# Shaping an antibody against a DUF6917 protein

A lone arginine stands out among the largely uncharged residues of this site on a DUF6917 domain-containing protein from Amycolatopsis.

Target sequence: MVKVLVHRRDDRGMSLEPFASRCVRAGEVHELVTTSHDDTEPGARIDHVGFLGFAEIDRAGVIDRGDEVWIGGELVGTVLGFDGCHFPNHYNILIHTALPVTGEGIGLKPEREVCFRGRW

Starting antibody Fv: VH: EVQLVESGGGLVQPGGSLRLSCAASGFTDDYYIDHWVRQAPGKGLEWVASISNETGYISYADSVKGRFTISADTSKNTAYLQMNSLRAEDTAVYYCARAVYTEYNYNLAMEYWGQGTLVTVSS VL: DIQMTQSPSSLSASVGDRVTITCRASQSIFNLLAWYQQKPGKAPKLLIYSASSLQSGVPSRFSGSRSGTDFTLTISSLQPEDFATYYCQQADPRTLIVTFGQGTKVEIK

Here is the predicted structure of the unmutated complex.
């Protein structure tokens, strides 16, 4: 985590991209966003969100829908998909939780490691 | 002043049904989660069910799943617990509780509690 | 499911004593833990939220702390009105599942 956020929205207006995965390269910075939405249809509207923060990618790889998101050894939720409203600057990585949570609201700190763990 | 008031408790036979209500008044918060928490005589607190007004998300304790249904009518500021297929072990004081939070203060703690309503399941 | 192990189940203490109650979570859900006080015949009362934040109107002799999956409620100088049962509670925002500890009864010595 390179920056932790504090706010949330219930009218954000994100749109779920059709792809269930994204390739990422080292040095990319992406936003982590929690949501209570669980509809995976392409273009699904995502309004209820909590902002966790921004993370820099240390190692290239693939982030898949259903991956567990671990921050500082704590499970946050599972990847729902991606929103490209800030493309080409960065993507929003959407993380499913029953309640949207914010980075400061759950006590996240900068420099915590973010891990995407596949379904196993 | 904010207040939660439970109603609908009483004596019922095993296999019977009851509907509990939790009337909320005086609340102005945009976001809240309503909970039902029960306490058997002489025992500790046991969470039963929750519903979020923000997302509509619902959760149940394993001990009541499939038998109890939580619902809410936000226009009446009232949460409900429909209890079906009641068993002797469901005998308890049932509290409603509310967690409130804002855009900037995330908090899942149950700040507000009702006085409780007694449910007795006995032949 | 997250299990909460609260200890001790009861304790005896005198007015003015320092009292410590602990809860251990089977897995961590961040700082999302609360402490409640309950007196006989009454609903629980919130004391501490988010592991260490003091609820409005609660005396400053109450404090909470976290170390990993271990959470602690401390009463720095026990008062007569503090004899009650105390519960920890963890909420999981991932699933909206809530778990209470078994409770700790604090009795007068």
């Amino acid at each position: 985590m390179v920056k932790v956020l504090v706010h949330r929205r219930d009218d954000r207006g994100m749109s779920l991209e059709p792809f269930a995965s994204r390739c990422v390269r080292a040095g990319e910075v992406h936003e982590l966003v929690t949501t209570s939405h669980d509809d995976t249809e392409p273009g699904a509207r995502i309004d209820h969100v909590g902002f966790l923060g921004f993370a820099e990618i240390d190692r290239a790889g693939v982030i898949d829908r259903g991956d567990e998101v671990w921050i500082g050894g704590e499970l946050v939720g599972t990847v729902l998909g991606f929103d490209g409203c800030h493309f080409p600057n960065h993507y929003n990585i959407l993380i499913h939780t029953a309640l949207p949570v914010t980075g400061e609201g759950i006590g996240l700190k900068p420099e915590r490691e973010v891990c995407f763990r596949g379904r196993w | 002043e904010v207040q939660l008031v439970e109603s609908g408790g009483g004596l019922v036979q095993p296999g019977g049904s009851l509907r509990l209500s939790c009337a909320a008044s005086g609340f102005t918060d945009d976001y809240y989660i309503d909970h039902w928490v029960r306490q058997a005589p002489g025992k500790g607190l046991e969470w039963v069910a929750s519903i979020s007004n923000e997302t509509g998300y619902i959760s149940y304790a394993d001990s009541v799943k499939g038998r109890f249904t939580i619902s809410a009518d936000t226009s009446k500021n009232t949460a409900y617990l429909q209890m079906n297929s009641l068993r002797a072990e469901d005998t308890a004081v049932y509290y409603c509780a509310r967690a409130v939070y804002t855009e900037y203060n995330y908090n899942l703690a149950m700040e507000y509690w009702g006085q409780g309503t007694l449910v007795t399941v006995s032949s | 499911d997250i299990q909460m192990t609260q200890s001790p189940s009861s304790l005896s203490a005198s007015v003015g004593d320092r009292v410590t109650i602990t809860c251990r979570a089977s897995q961590s859900i961040f700082n999302l833990l609360a402490w409640y006080q309950q007196k006989p015949g009454k609903a629980p009362k919130l004391l501490i939220y988010s592991a260490s934040s003091l609820q409005s109107g609660v005396p400053s002799r109450f404090s909470g702390s976290r170390s990993g999956t271990d959470f602690t409620l401390t009463i720095s100088s026990l008062q007569p009105e503090d004899f009650a049962t105390y519960y920890c509670q963890q909420a999981d925002p991932r699933t909206l599942i809530v778990t209470f500890g078994q409770g700790t009864k604090v009795e007068i010595k």

All structures and binding effects here come from computation, and none is measured in a laboratory. Numbering runs sequentially along each chain. Antibody residues are marked heavy or light, and the others are the target's.

Initially, heavy E54 pairs with that arginine, R8, while the light chain lies against the strand at E74 to V76. Both chains meet the loop around L99.

## 1. Heavy position 31

What does heavy Y31->K do to the starting design?

Prediction: The mutation is advantageous and is carried forward. Tyrosine rests against target R8 and D10 and hydrogen-bonds to both, whereas lysine only grazes R8. Elsewhere, heavy E103 gains a backbone hydrogen bond to T102 and heavy T55 meets P100, though heavy E54 nears the like-charged D10. The benefit may be indirect, since the lysine's own contacts do not explain it.

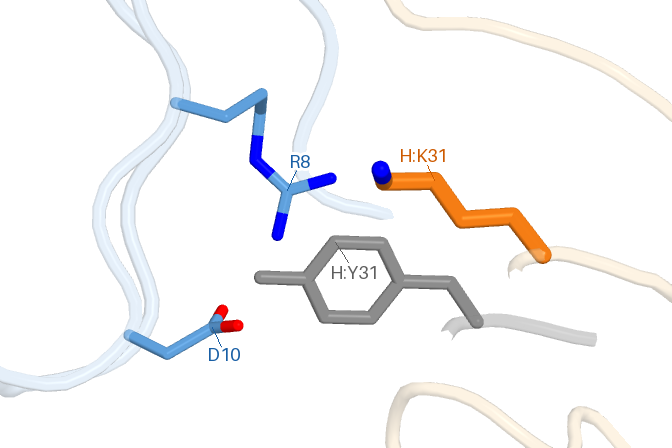
Heavy Y31->K, with the old side chain gray, the new one orange, and target R8 and D10 blue. The close-ups each come from a single predicted structure, whose polar contacts are dashed; the text counts only contacts that most of the models share.

## 2. Light positions 93 and 94

How do light P93->L and R94->T fare together?

Prediction: The pair is tolerated without gain and is not kept. Leucine still touches target V101, and threonine still touches L75 and V76, but hydrogen bonds to the backbone of L75, A98 and L99 disappear. The contacts leave unclear why this costs so little.

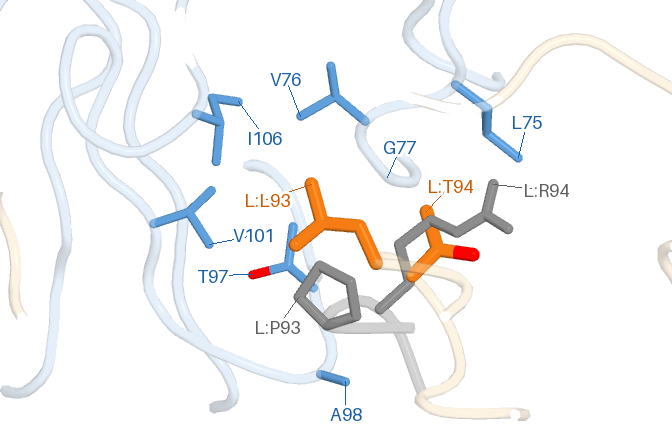
Light P93->L and R94->T beside target L75, V76, A98 and V101.

## 3. Light position 29

What follows from light I29->N?

Prediction: The effect is neutral, so the best design so far stands. Either side chain only skims target E74, which may explain the indifference, although heavy Y106 loses a hydrogen bond to R8.

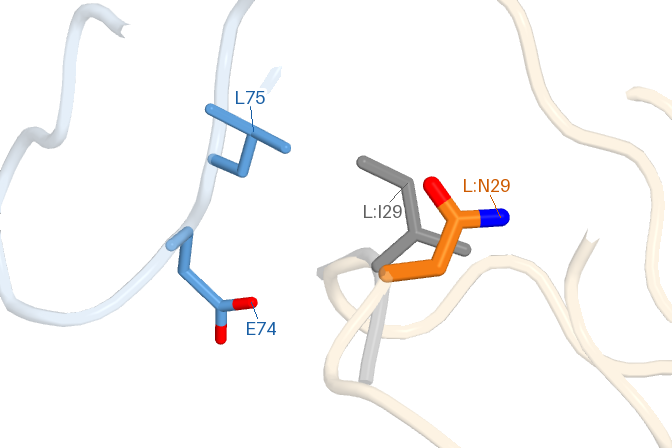
Light I29->N near target E74 and L75.

## 4. Heavy position 55 and light position 29

What if heavy T55->N accompanies light I29->N?

Prediction: This combination is advantageous, and both mutations are kept. Heavy T55 leans on target S36 and P100, while the asparagine replacing it hydrogen-bonds to S36 and the backbone of A98. Light N29 makes a backbone hydrogen bond to E74. Because the light mutation alone is neutral, heavy N55 probably drives the gain, its amide suiting these polar partners.

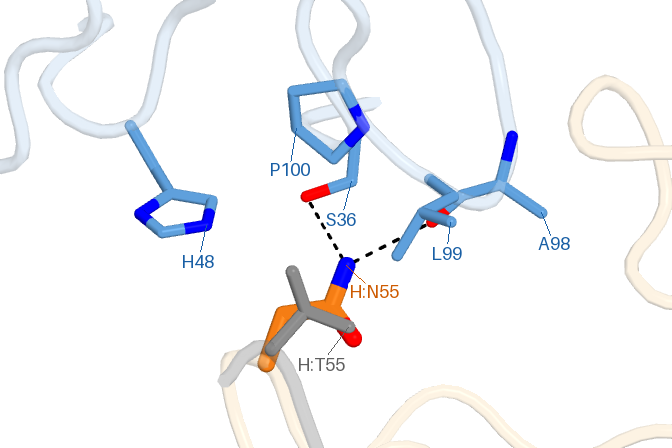
Heavy T55->N among target S36, H48, A98 and P100.

## 5. Heavy positions 54 and 103

How does the design respond to heavy E54->V with E103->S?

Prediction: The mutations are severely damaging and are dropped. Valine gives up the salt bridge to target R8 and the contact with L99, merely brushing H48. Serine hardly reaches V6, and the backbone hydrogen bond to T102 is gone. Removing negative charge near R8 is a plausible cause, but this mutant cannot divide the blame.

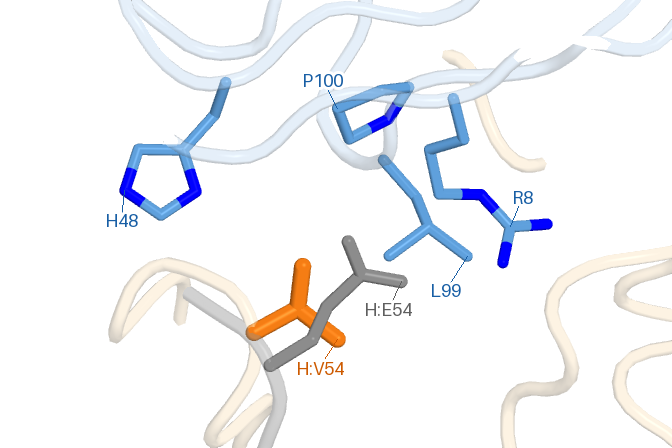
Heavy E54->V with target R8, H48 and L99.

## 6. Heavy position 54

What does heavy E54->M do by itself?

Prediction: It is strongly damaging, so glutamate stays. Methionine makes only glancing contact with target R8, H48 and L99 and cannot form the salt bridge. Heavy Y106 also loses its hydrogen bond to R8. Both uncharged replacements occur in much poorer mutants, suggesting that this position needs its carboxylate.

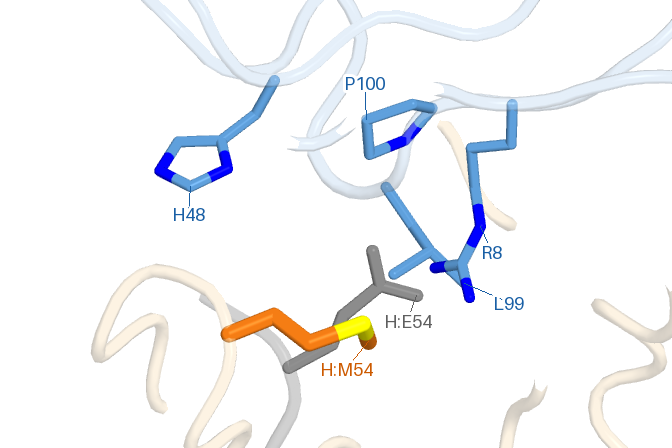
Heavy E54->M beside target R8, H48 and L99.

## 7. Heavy position 103

What comes of shortening an acidic side chain with heavy E103->D?

Prediction: The change is damaging and is set aside. Aspartate retains the backbone hydrogen bond to target T102 and adds a salt bridge to R8. However, heavy Y106 loses its hydrogen bond to R8 and its packing against P100. The new charge pair may displace more useful interactions.

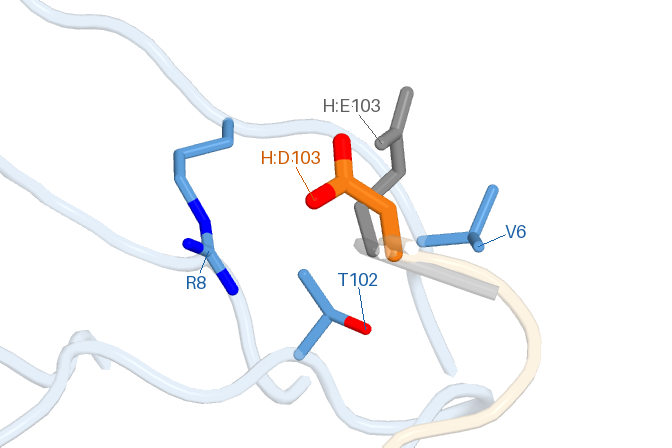
Heavy E103->D near target V6, R8 and T102.

## 8. Heavy position 106

How does heavy Y106->W affect the interface?

Prediction: This swap is highly damaging, and tyrosine remains. Tyrosine nestles against target L99, P100, V101, G105 and I106, with hydrogen bonds to R8 and the backbone of P100 and G105. Tryptophan still touches L99, V101 and G105 but makes none of those bonds. Its larger ring system, lacking a hydroxyl, probably fits this loop poorly.

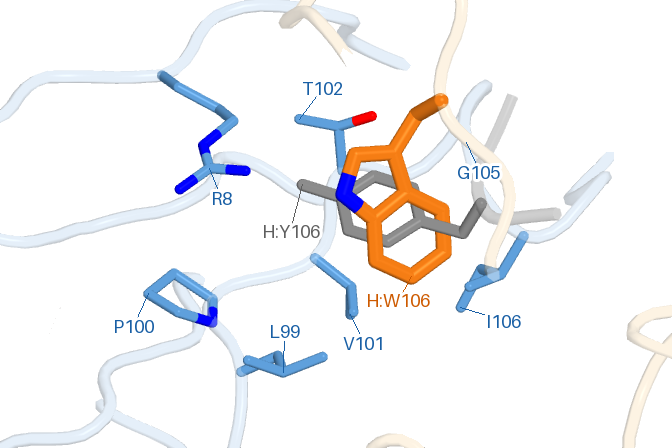
Heavy Y106->W among target R8, L99, P100, V101 and G105.

## 9. Heavy position 108

What happens with heavy L108->D?

Prediction: The mutation is very damaging and is discarded. Leucine sits against target L99, whereas aspartate finds no lasting contact with the target. Heavy Y106 also loses hydrogen bonds to R8 and P100. A carboxylate is costly to remove from water and is likely a poor neighbour for the nonpolar L99.

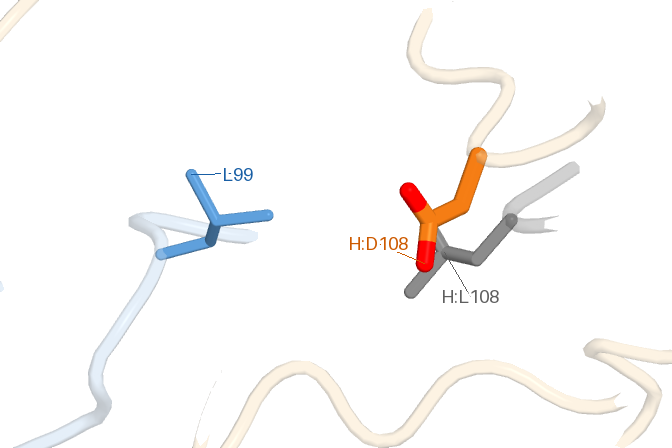
Heavy L108->D next to target L99.

## 10. Heavy position 101

Where does heavy Y101->I leave the design?

Prediction: The effect is sharply damaging, so the best design so far is unchanged. Tyrosine contacts target L99, while isoleucine leaves it and scarcely reaches R8. Nearby, heavy E103 and Y106 lose hydrogen bonds to T102, P100 and G105. The ring may both cover L99 and brace its own antibody loop.

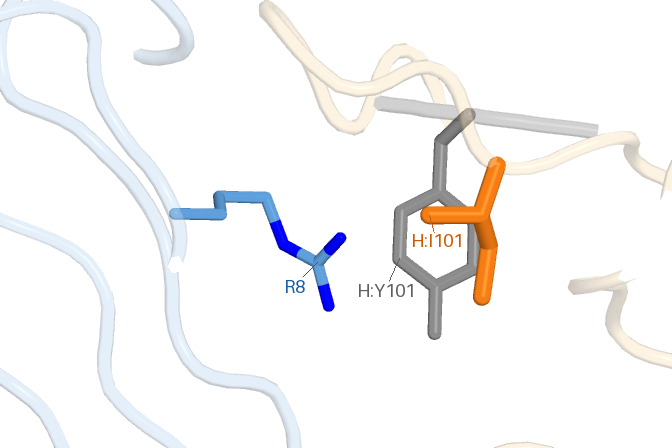
Heavy Y101->I near target R8, with the old binder laid onto the new pose.

## 11. Heavy position 104

What is the effect of heavy Y104->L?

Prediction: Leucine is tolerated but brings no advantage and is not adopted. It rests on target V6 as tyrosine does, suggesting that nonpolar contact is enough here.

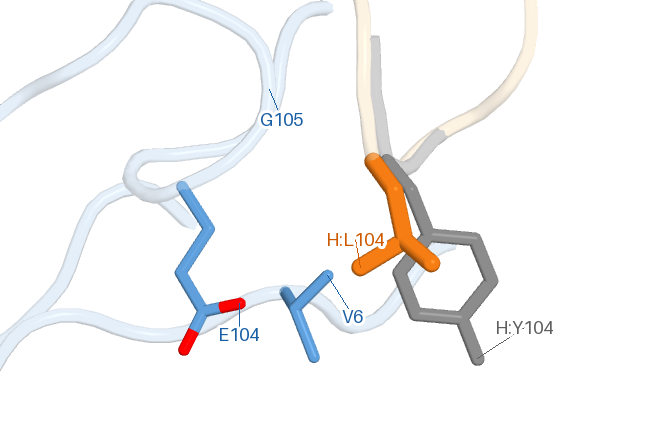
Heavy Y104->L with target V6, E104 and G105.

## 12. Heavy position 106

How does a mutant carrying heavy Y106->R fare?

Prediction: Arginine is severely damaging here and is rejected. It touches target R8 and V101, but tyrosine's hydrogen bonds and most of its loop contacts vanish. Placing a positive charge beside R8 probably adds repulsion to the loss of fit also seen with tryptophan.

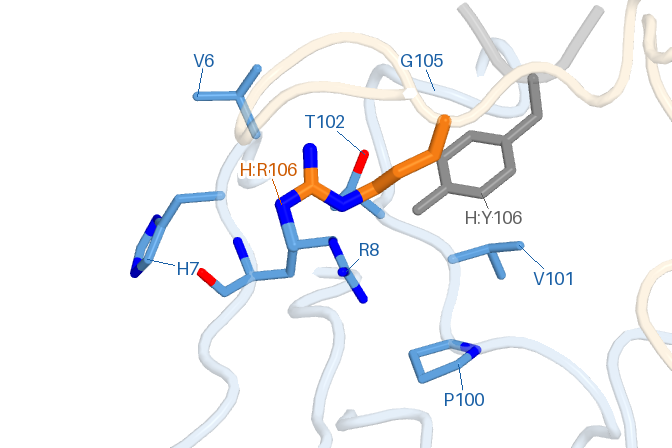
Heavy Y106->R among target R8, P100, V101 and G105.

## 13. Heavy positions 33 and 104

What results from pairing heavy I33->V with Y104->L?

Prediction: Together they are damaging, and neither is kept. Heavy position 104 still meets target V6, and heavy position 33 only grazes L99 before and after. Since the leucine alone is tolerated, suspicion falls on the valine or the combination. Heavy Y106 loses contact with I106, hinting at an indirect effect that the local contacts do not explain.

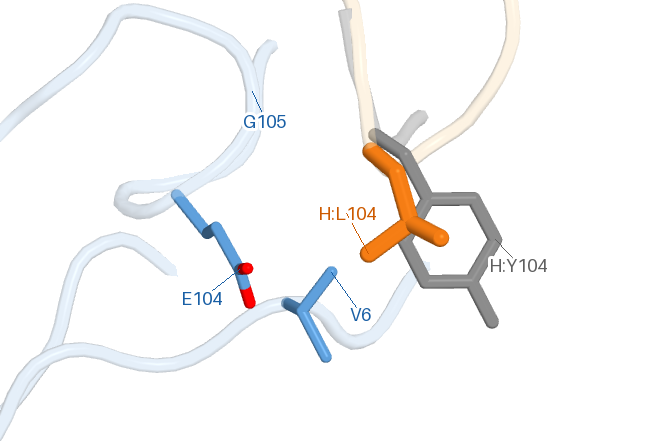
Heavy Y104->L beside target V6, E104 and G105.

## 14. Light position 93

What does light P93->F do?

Prediction: Phenylalanine is advantageous and joins the best design so far. It preserves proline's contacts with target L99 and V101 and the main-chain hydrogen bonds with A98 and L99, while also reaching V76, T97 and I106. The ring probably fills this mostly nonpolar patch more completely. Leucine, tried only alongside light R94->T, has neither that reach nor those bonds.

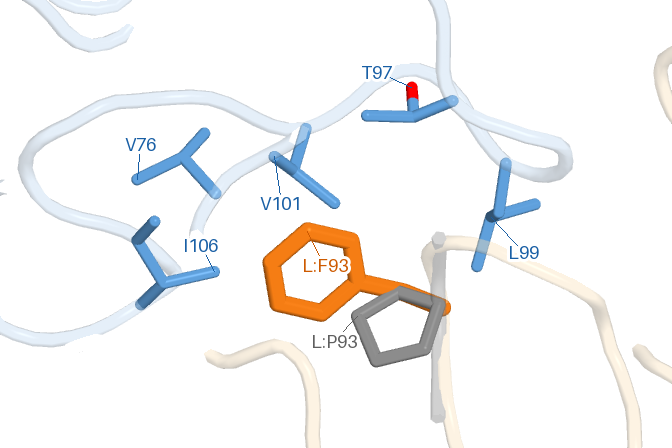
Light P93->F among target V76, T97, L99, V101 and I106.

## Which design comes out best?

The overall best carries heavy Y31->K and T55->N with light I29->N and P93->F. It is predicted to be far better than the start, and its interface is modelled with confidence.

Final sequence: VH: EVQLVESGGGLVQPGGSLRLSCAASGFTDDKYIDHWVRQAPGKGLEWVASISNENGYISYADSVKGRFTISADTSKNTAYLQMNSLRAEDTAVYYCARAVYTEYNYNLAMEYWGQGTLVTVSS VL: DIQMTQSPSSLSASVGDRVTITCRASQSNFNLLAWYQQKPGKAPKLLIYSASSLQSGVPSRFSGSRSGTDFTLTISSLQPEDFATYYCQQADFRTLIVTFGQGTKVEIK

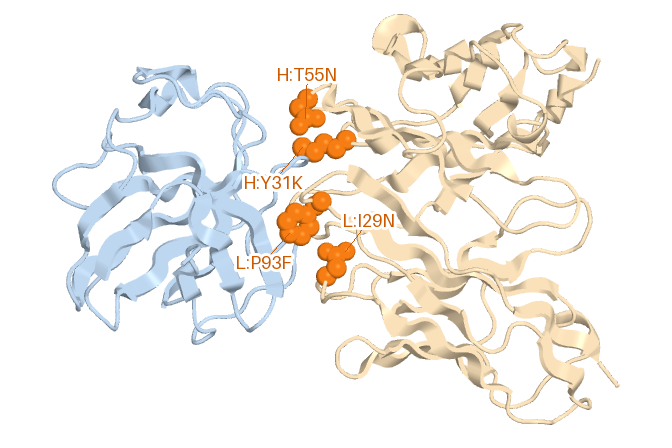
The whole final complex, with the target pale blue, the binder pale orange, and side chains that differ from the start as orange spheres.

## What does this target want from a binder?

Around target R8, the predictions favor glutamate at heavy 54 for a salt bridge, and tyrosine at heavy 106 to link R8 with the loop from L99 to I106. Around L99 they favor aromatic or nonpolar cover from heavy Y101, heavy L108 and light F93. An amide at heavy 55 appears to suit S36 and the A98 backbone. Light S28, F30 and R66, all untested, hold the strand at E74 alongside light R94, while light 29 and heavy 104 allow some variation.

The predictions argue against nonpolar replacements at heavy 54, extra bulk or positive charge at heavy 106, an acid at heavy 108, and isoleucine in place of the ring at heavy 101. They also disfavor shortening heavy E103 and, less certainly, heavy I33.